# Designing a nanobody against the lactose phosphotransferase system repressor

A tyrosine marked the binding site on the lactose phosphotransferase system repressor from Actinomycetes. It lay in a strand near the C-terminus, offering its backbone, ring and hydroxyl group to a partner. All structures and binding effects described here were computed, and none were measured.

Target: MKSFARHQLILDRVALGDSILIDDLVTATGASPSTVRRDIRELEQSGHVVSLRGGAIRAEERAAELPAAMKSKINRDEKVAIARAAAAMVVEGETIYVDSGTSLTEFMVALPNIAVHVITSNTQVLGMVPRPKVTVTALGGDYLPDIGSVAGTMTDRQLEDLYFDRAFIGVTGIDADAGVTTFDIREANKKRLVQAHSRETVVLADSSKFDVVSLCRSFGLAACTVVSDRHAPVLDAAAAYVVAGS

Starting nanobody: QVQLQESGGGLVQAGGSLRLSCAASGNIRRFPFLGWYRQAPGKERELVASITGAGITNYADSVKGRFTISRDNAKNTVYLQMNSLKPEDTAVYYCAASRGAVADTLVPPRGTYSYWGQGTQVTVSS

The predicted pose of the binder on its target:
């Protein structure tokens, strides 16, 4: 097993639970114990895992956002349902913004073959073949590989001159008071600017994001429609909400 | 907050038509659920038709093919065109709006507050 694939398997296993024994990782990878320990040291040095007593590791609690490949597996059924409900909102002829995040990657999968112009900061979308009637414009800027995003000053400069019929936004958390929150300041600024330049703002948030306050506020819930997998009191603070079907 | 006011009710003979209007005091684009309910004497209020912001519609089986819901966002108005009316369509018709909707069923989720109009009487004589 190549080092990259082995590292990904370790990260996948750590993301599923509170902690995992190194011996279990040896079994799962099929690599030698010395190879797995070296892999763990490399992942620790990069800030992704923490060694625990008893020969276990866990994910770094204060680490950056989980890698996009790992996030795409978490709550996937909910993300697919939310994506379908949000994609059904798109009107032919619109220019829309599609945000970074695994929920928005699922949104692009769900988008029907209609004449729509997509402007996006989601780097996973650039690896997709768009449907024939869908046109895609990629924003430029600082590449954030762990979250599959483009953000920063160059991105903000491009957005200052752009306006959208509808924006589809990802979140780290939503809260009745703090609003739409995200982990990274550059992401938060990008989302704020997009919301201000959009006629309608749609937030895709599965229920794991409810009542979560992350580092940076982007905008209040009263400024958006939230599409989610279930109702909860936090959604009453939004301008509107849609519960995706099963 | 929105205020809803129905109009267009009245007395009509079986087989006739009526068009109900629901004027909203605010922007109806904010509501993922807009719909018409009816309540006949001695019966529970039932959903007749609903429409989303994107124009997706849903109808009760008893009115499919006879009734058409539509919306005019510029006038902030929702319409119910009722054709081929039957005596069993006699009821008070209510316009409703909600800030929440279930995507598949096009109804408000349980516990969601709805704004209601006063109602308009439709009476279909045989």
């Amino acid at each position: 097993m190549k080092s990259f694939a082995r590292h990904q398997l370790i990260l996948d296993r750590v993301a599923l639970g509170d902690s995992i024994l190194i011996d279990d990782l040896v079994t799962a990878t099929g690599a030698s114990p010395s190879t797995v320990r070296r892999d763990i040291r490399e992942l620790e040095q990069s800030g992704h895992v923490v060694s625990l007593r008893g020969g276990a590791i866990r994910a770094e609690e204060r680490a950056a956002e989980l890698p996009a490949a790992m996030k795409s597996k978490i709550n996937r059924d909910e993300k697919v349902a939310i994506a379908r409900a949000a994609a059904a909102m798109v009107v032919e002829g619109e220019t829309i913004y599609v945000d970074s995040g695994t929920s928005l990657t699922e949104f692009m999968v769900a988008l029907p073959n209609i004449a729509v112009h997509v402007i996006t900061s989601n780097t996973q979308v650039l690896g997709m073949v768009p449907r024939p009637k869908v046109t895609v414009t990629a924003l430029g800027g600082d590449y954030l590989p762990d979250i599959g995003s483009v953000a920063g000053t160059m991105t903000d400069r491009q957005l200052e001159d752009l306006y959208f019929d509808r924006a589809f936004i990802g979140v780290t958390g939503i809260d009745a008071d703090a609003g739409v929150t995200t982990f990274d300041i550059r992401e938060a600024n990008k989302k704020r600017l997009v919301q201000a330049h959009s006629r309608e703002t749609v937030v895709l948030a599965d229920s794991s994001k409810f009542d979560v306050v992350s580092l940076c506020r982007s905008f209040g819930l009263a400024a958006c429609t939230v599409v989610s997998d279930r109702h909860a009191p936090v959604l009453d603070a939004a301008a509107a909400y849609v519960v995706a079907g099963s | 907050q929105v205020q809803l006011q129905e109009s267009g009710g009245g007395l009509v003979q079986a087989g006739g038509s009526l068009r109900l209007s629901c004027a909203a005091s605010g922007n109806i684009r904010r509501f993922p659920f807009l719909g018409w309910y009816r309540q006949a004497p001695g019966k529970e209020r039932e959903l007749v038709a609903s429409i989303t912001g994107a124009g997706i519609t849903n109808y009760a089986d008893s009115v499919k093919g006879r009734f058409t819901i539509s919306r005019d966002n510029a006038k902030n108005t929702v319409y119910l065109q009722m054709n081929s009316l039957k005596p069993e369509d006699t009821a008070v018709y209510y316009c409703a709006a909600s800030r929440g909707a279930v995507a598949d069923t096009l109804v408000p989720p349980r516990g969601t507050y709805s704004y209601w109009g006063q109602g308009t009487q439709v009476t279909v004589s045989s």

Numbering ran sequentially along each chain rather than by an antibody scheme. In the starting binder, CDR3 residues Arg99, Ala101 and Ala103 formed backbone hydrogen bonds along the target strand at Tyr241 and Val243. Binder Thr112 also hydrogen-bonded to that tyrosine, while Pro32 in CDR1 rested against target Ala240 and Val242. Each candidate was made from the incumbent, the best design so far, and compared with it.

## 1. Position 54

Editing alanine 54 to tryptophan in CDR2 was predicted to improve binding. The alanine had only grazed target Ala88 and Met89, whereas the tryptophan lay against Met89 and Val242. Its broad ring probably covered a hydrophobic patch that a methyl group could scarcely reach. This candidate became the incumbent.

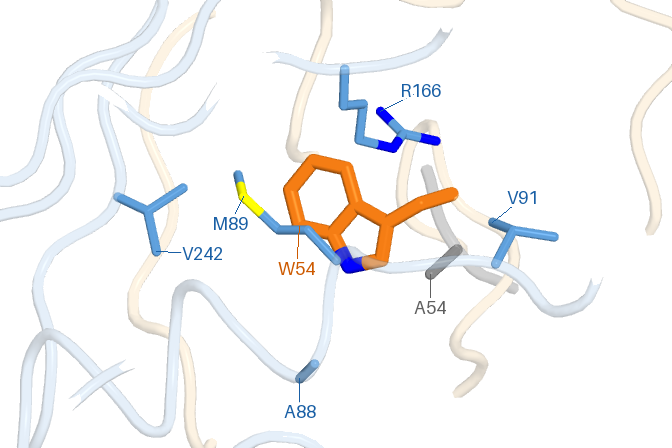
Alanine 54 to tryptophan, with the old side chain gray, the new one orange, and target residues including Ala88, Met89 and Val242 blue. Only one of the repeated predictions is pictured each time, with dashes for its possible hydrogen bonds; a bond that most other predictions lack is treated as absent in the text.

## 2. Positions 32 and 56

Proline 32 to methionine, together with isoleucine 56 to leucine in CDR2, left predicted binding about the same. Methionine kept the contacts with target Ala240 and Val242, and neither residue at 56 engaged the target steadily. Binder Trp54 gained contact with target Ala88, but with no net benefit the incumbent stayed.

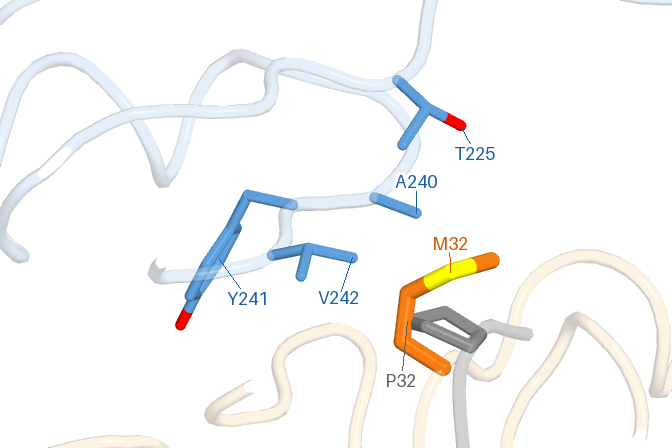
Proline 32 to methionine, beside target Ala240, Tyr241 and Val242.

## 3. Position 32

With proline 32 to leucine, predicted binding was far weaker. Proline had sat against target Ala240 and Val242, but the leucine candidate could not be placed reliably and was dropped. Since methionine had been tolerated in candidate 2, leucine's branched shape seemed a likelier cause than loss of the proline ring.

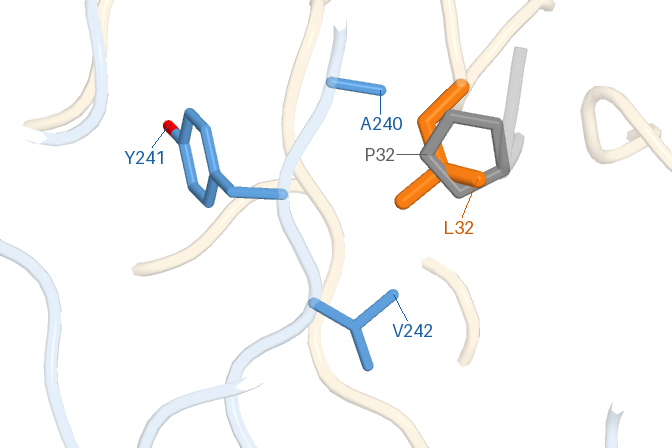
Proline 32 to leucine, beside target Ala240, Tyr241 and Val242.

## 4. Position 100

Glycine 100 to leucine in CDR3 was predicted to impair binding severely. Glycine had brushed target Tyr241, and its replacement left no dependable model of the complex. Between two residues bonded to the target strand, there may have been little room for a side chain. Glycine stayed.

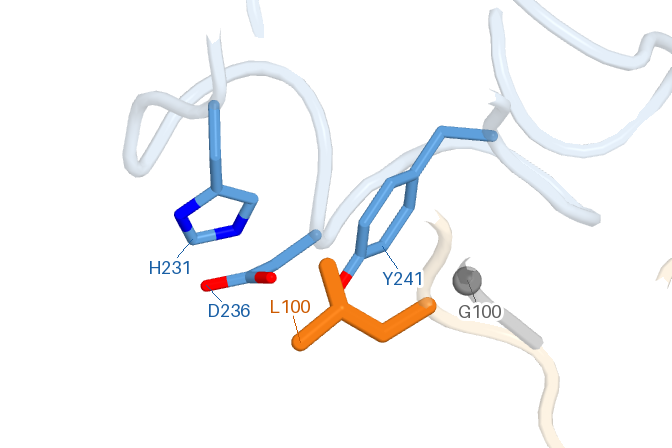
Glycine 100 to leucine, overlaid on the earlier pose near target His231, Asp236 and Tyr241.

## 5. Position 101

The candidate changing alanine 101 to histidine was predicted to bind much more weakly. Alanine had paired its backbone with target Tyr241 and Val243; with histidine, the binder's placement became uncertain. The larger ring plausibly obstructed the close approach that such pairing needs, and the edit was discarded.

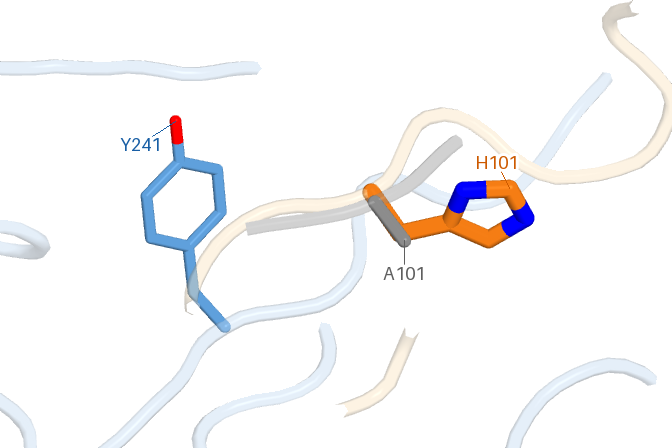
Alanine 101 to histidine, next to target Tyr241.

## 6. Positions 29 and 104

Arginine 29 to asparagine in CDR1, combined with aspartate 104 to methionine in CDR3, was predicted to be very harmful. The arginine had lightly touched target Arg199 and Glu200, and the aspartate had leaned on target Gly245. No convincing complex emerged, so the contacts could not apportion the blame. Neither edit was kept.

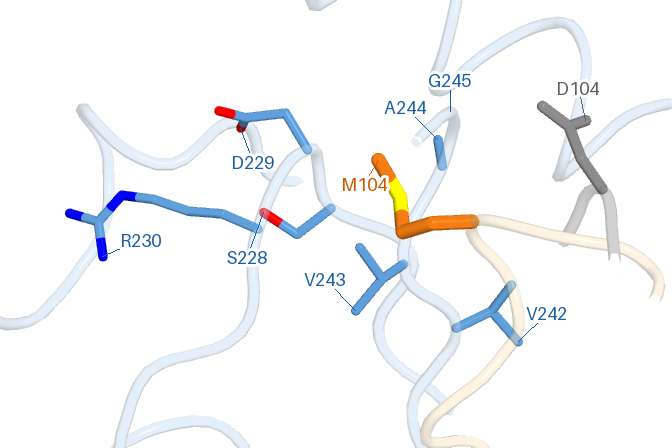
Aspartate 104 to methionine, overlaid on the earlier pose near target Val243, Ala244 and Gly245.

## 7. Position 109

Predicted binding was much weaker after editing proline 109 to leucine in CDR3. In the incumbent, proline made only glancing contact with target Tyr241 and Val243, yet the variant had no reliable binding arrangement. The ring may have mattered chiefly for shaping the loop. The incumbent stood.

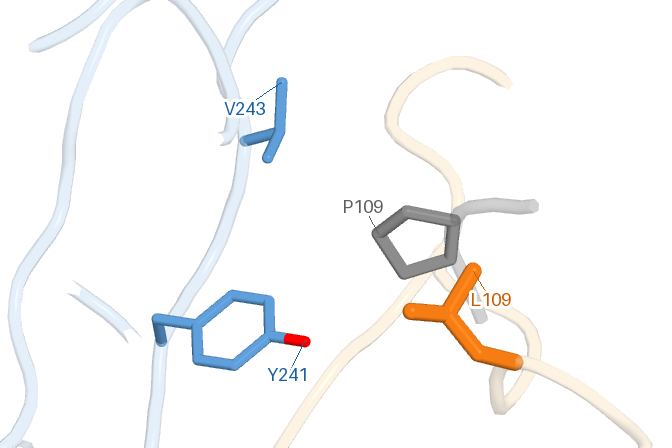
Proline 109 to leucine, overlaid on the earlier pose beside target Tyr241 and Val243.

## 8. Positions 29 and 112

Arginine 29 to lysine and threonine 112 to lysine were together predicted to impair binding greatly. The threonine had hydrogen-bonded to target Tyr241, which a long, charged lysine might not reproduce. However, the new complex was too uncertain to interpret, and the edit at 29 could have contributed. Both were dropped.

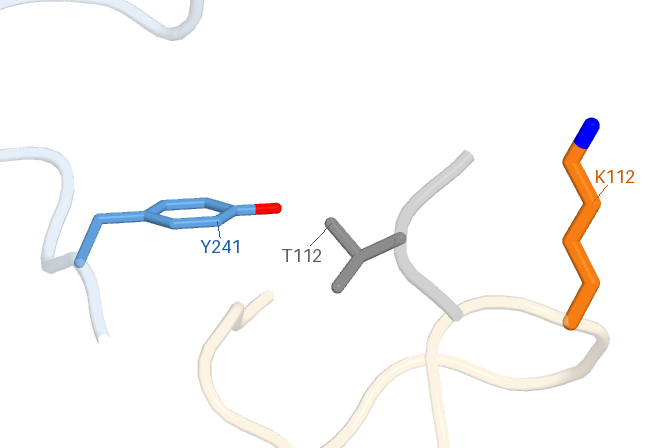
Threonine 112 to lysine, overlaid on the earlier pose beside target Tyr241.

## 9. Positions 99 and 100

Changing arginine 99 to tyrosine and glycine 100 to tyrosine made predicted binding far weaker. Arginine had hydrogen-bonded to the backbone of target Asp236, Ala238 and Ala239, while the new candidate found no trustworthy fit. Losing those bonds, crowding position 100, or both could have been responsible. The incumbent remained.

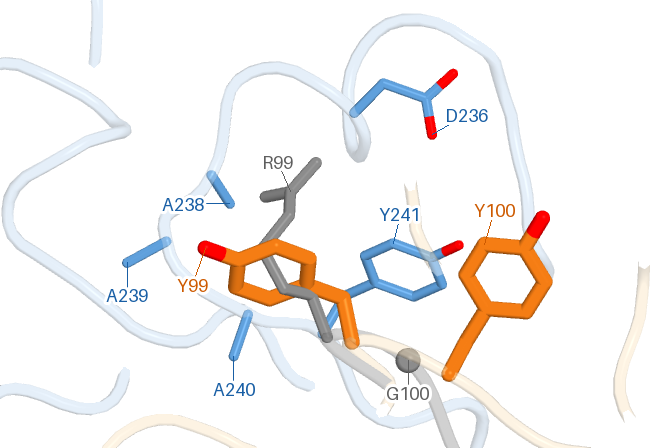
Arginine 99 to tyrosine and glycine 100 to tyrosine, overlaid on the earlier pose near target Asp236, Ala238 and Tyr241.

## 10. Positions 29 and 99

Arginine 29 to tyrosine, paired with arginine 99 to lysine, was predicted to be helpful. Lysine kept the hydrogen bonds to the target backbone at Asp236, Ala238 and Tyr241. It lost the bond to Ala239 but nestled against that residue, Asp236, Ala240 and Tyr241. Like arginine, it offered a positive tip suited to backbone carbonyls.

Tyr29 only skimmed target Glu200, but neighbouring binder Arg30 gained contact with Glu200 and a hydrogen bond to the backbone of target Arg199. Either edit might have supplied the benefit, and both entered the new incumbent.

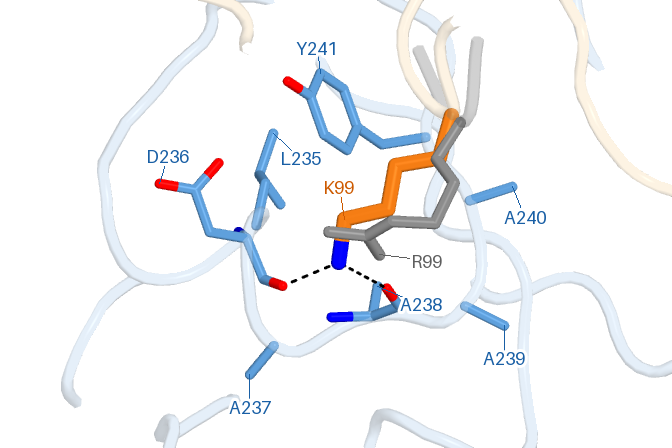
Arginine 99 to lysine, with the target segment from Leu235 to Tyr241.

## 11. Positions 54 and 99

Reverting tryptophan 54 to alanine and lysine 99 to arginine was predicted to be very harmful. The tryptophan had covered target Met89 and Val242, and the lysine had fitted beside target Asp236 and Tyr241. Without them, the binder could not be positioned with confidence. Tyr29, the only remaining difference from the start, apparently did not suffice alone. Neither reversion was adopted.

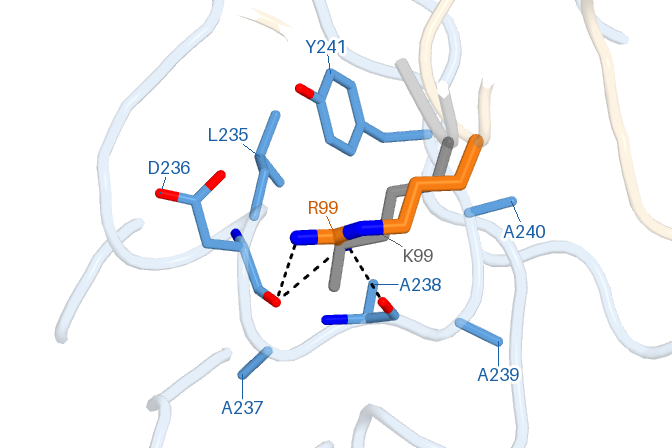
Lysine 99 to arginine, with the target segment from Leu235 to Tyr241.

## 12. Position 52

Threonine 52 to serine in CDR2 was predicted to impair binding. Neither residue touched the target consistently, so the contacts did not explain the result. Threonine was retained.

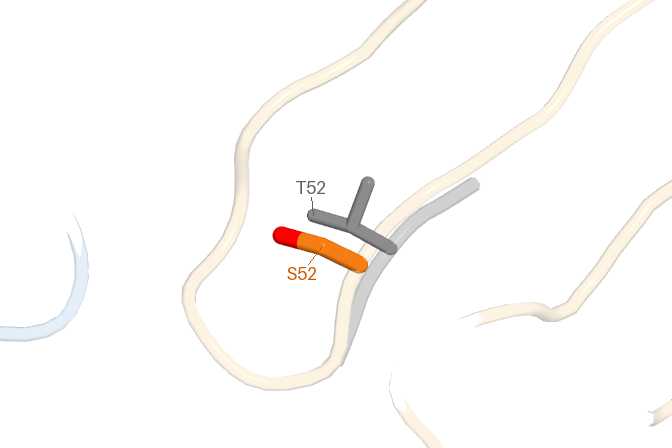
Threonine 52 to serine, with no target residue close enough to be drawn.

## 13. Positions 56 and 104

With isoleucine 56 to threonine and aspartate 104 to proline, the binder was predicted to bind more tightly. Thr56 made a faint new contact with target Ala88, while position 104 lost its contact with target Gly245. Binder Trp54 no longer rested on target Val242, nor binder Pro109 on target His231 and Val243.

These changes did not account for the gain. Proline may have steadied CDR3, although its effect was not isolated. This candidate became the incumbent.

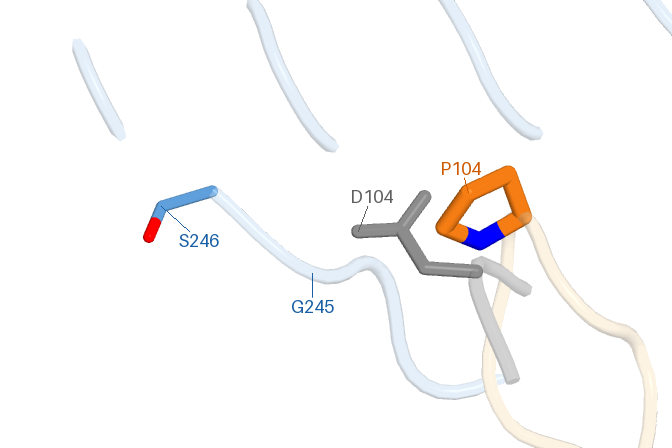
Aspartate 104 to proline, near target Gly245 and Ser246.

## 14. Position 29

Editing tyrosine 29 to valine made predicted binding far weaker. Valine lost tyrosine's light contact with target Glu200, and binder Arg30 lost both its packing and its salt bridge with that glutamate. Binder Pro32 also shifted from target Val242 to Ala240. Tyrosine, which was kept, may therefore have acted indirectly by positioning CDR1.

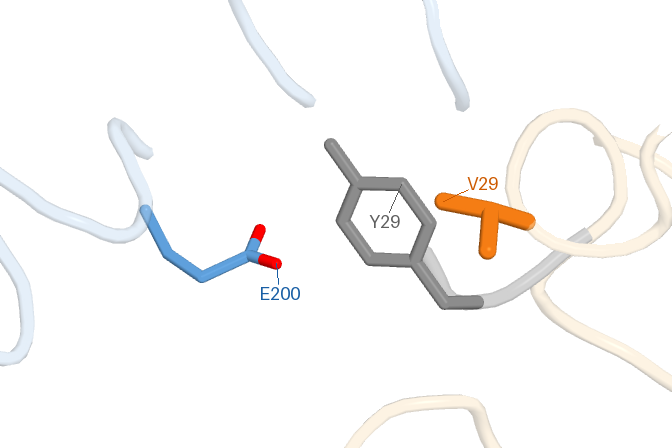
Tyrosine 29 to valine, near target Glu200.

## What this target wanted from a binder

Candidate 13 was the overall best, with predicted binding far stronger than at the start and a confidently modelled interface. It carried Tyr29, Trp54, Thr56, Lys99 and Pro104.

Final nanobody: QVQLQESGGGLVQAGGSLRLSCAASGNIYRFPFLGWYRQAPGKERELVASITGWGTTNYADSVKGRFTISRDNAKNTVYLQMNSLKPEDTAVYYCAASKGAVAPTLVPPRGTYSYWGQGTQVTVSS

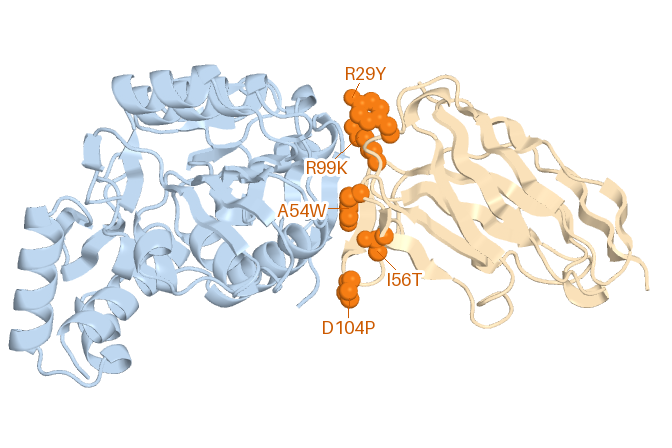
The final complex, with the target pale blue, the binder pale orange, and side chains that differ from the start as orange spheres.

The predictions favored a CDR3 whose backbone, at Lys99, Ala101 and Ala103, paired with target Tyr241, Val243 and Gly245. That arrangement appeared to need a long, positive hydrogen-bond donor at 99 and small residues at 100 and 101, supported by binder Pro109 and by Thr112 bonding to the target tyrosine.

Around this core, the predictions favored a large aromatic at 54 against target Met89, proline or perhaps methionine at 32 against target Val242, and tyrosine at 29 beside the salt bridge from binder Arg30 to target Glu200. Binder Thr56 and Pro104 were favored as a pair. The edits predicted to be worth avoiding were added bulk at 100 or 101, leucine at 32 or 109, valine at 29 and serine at 52.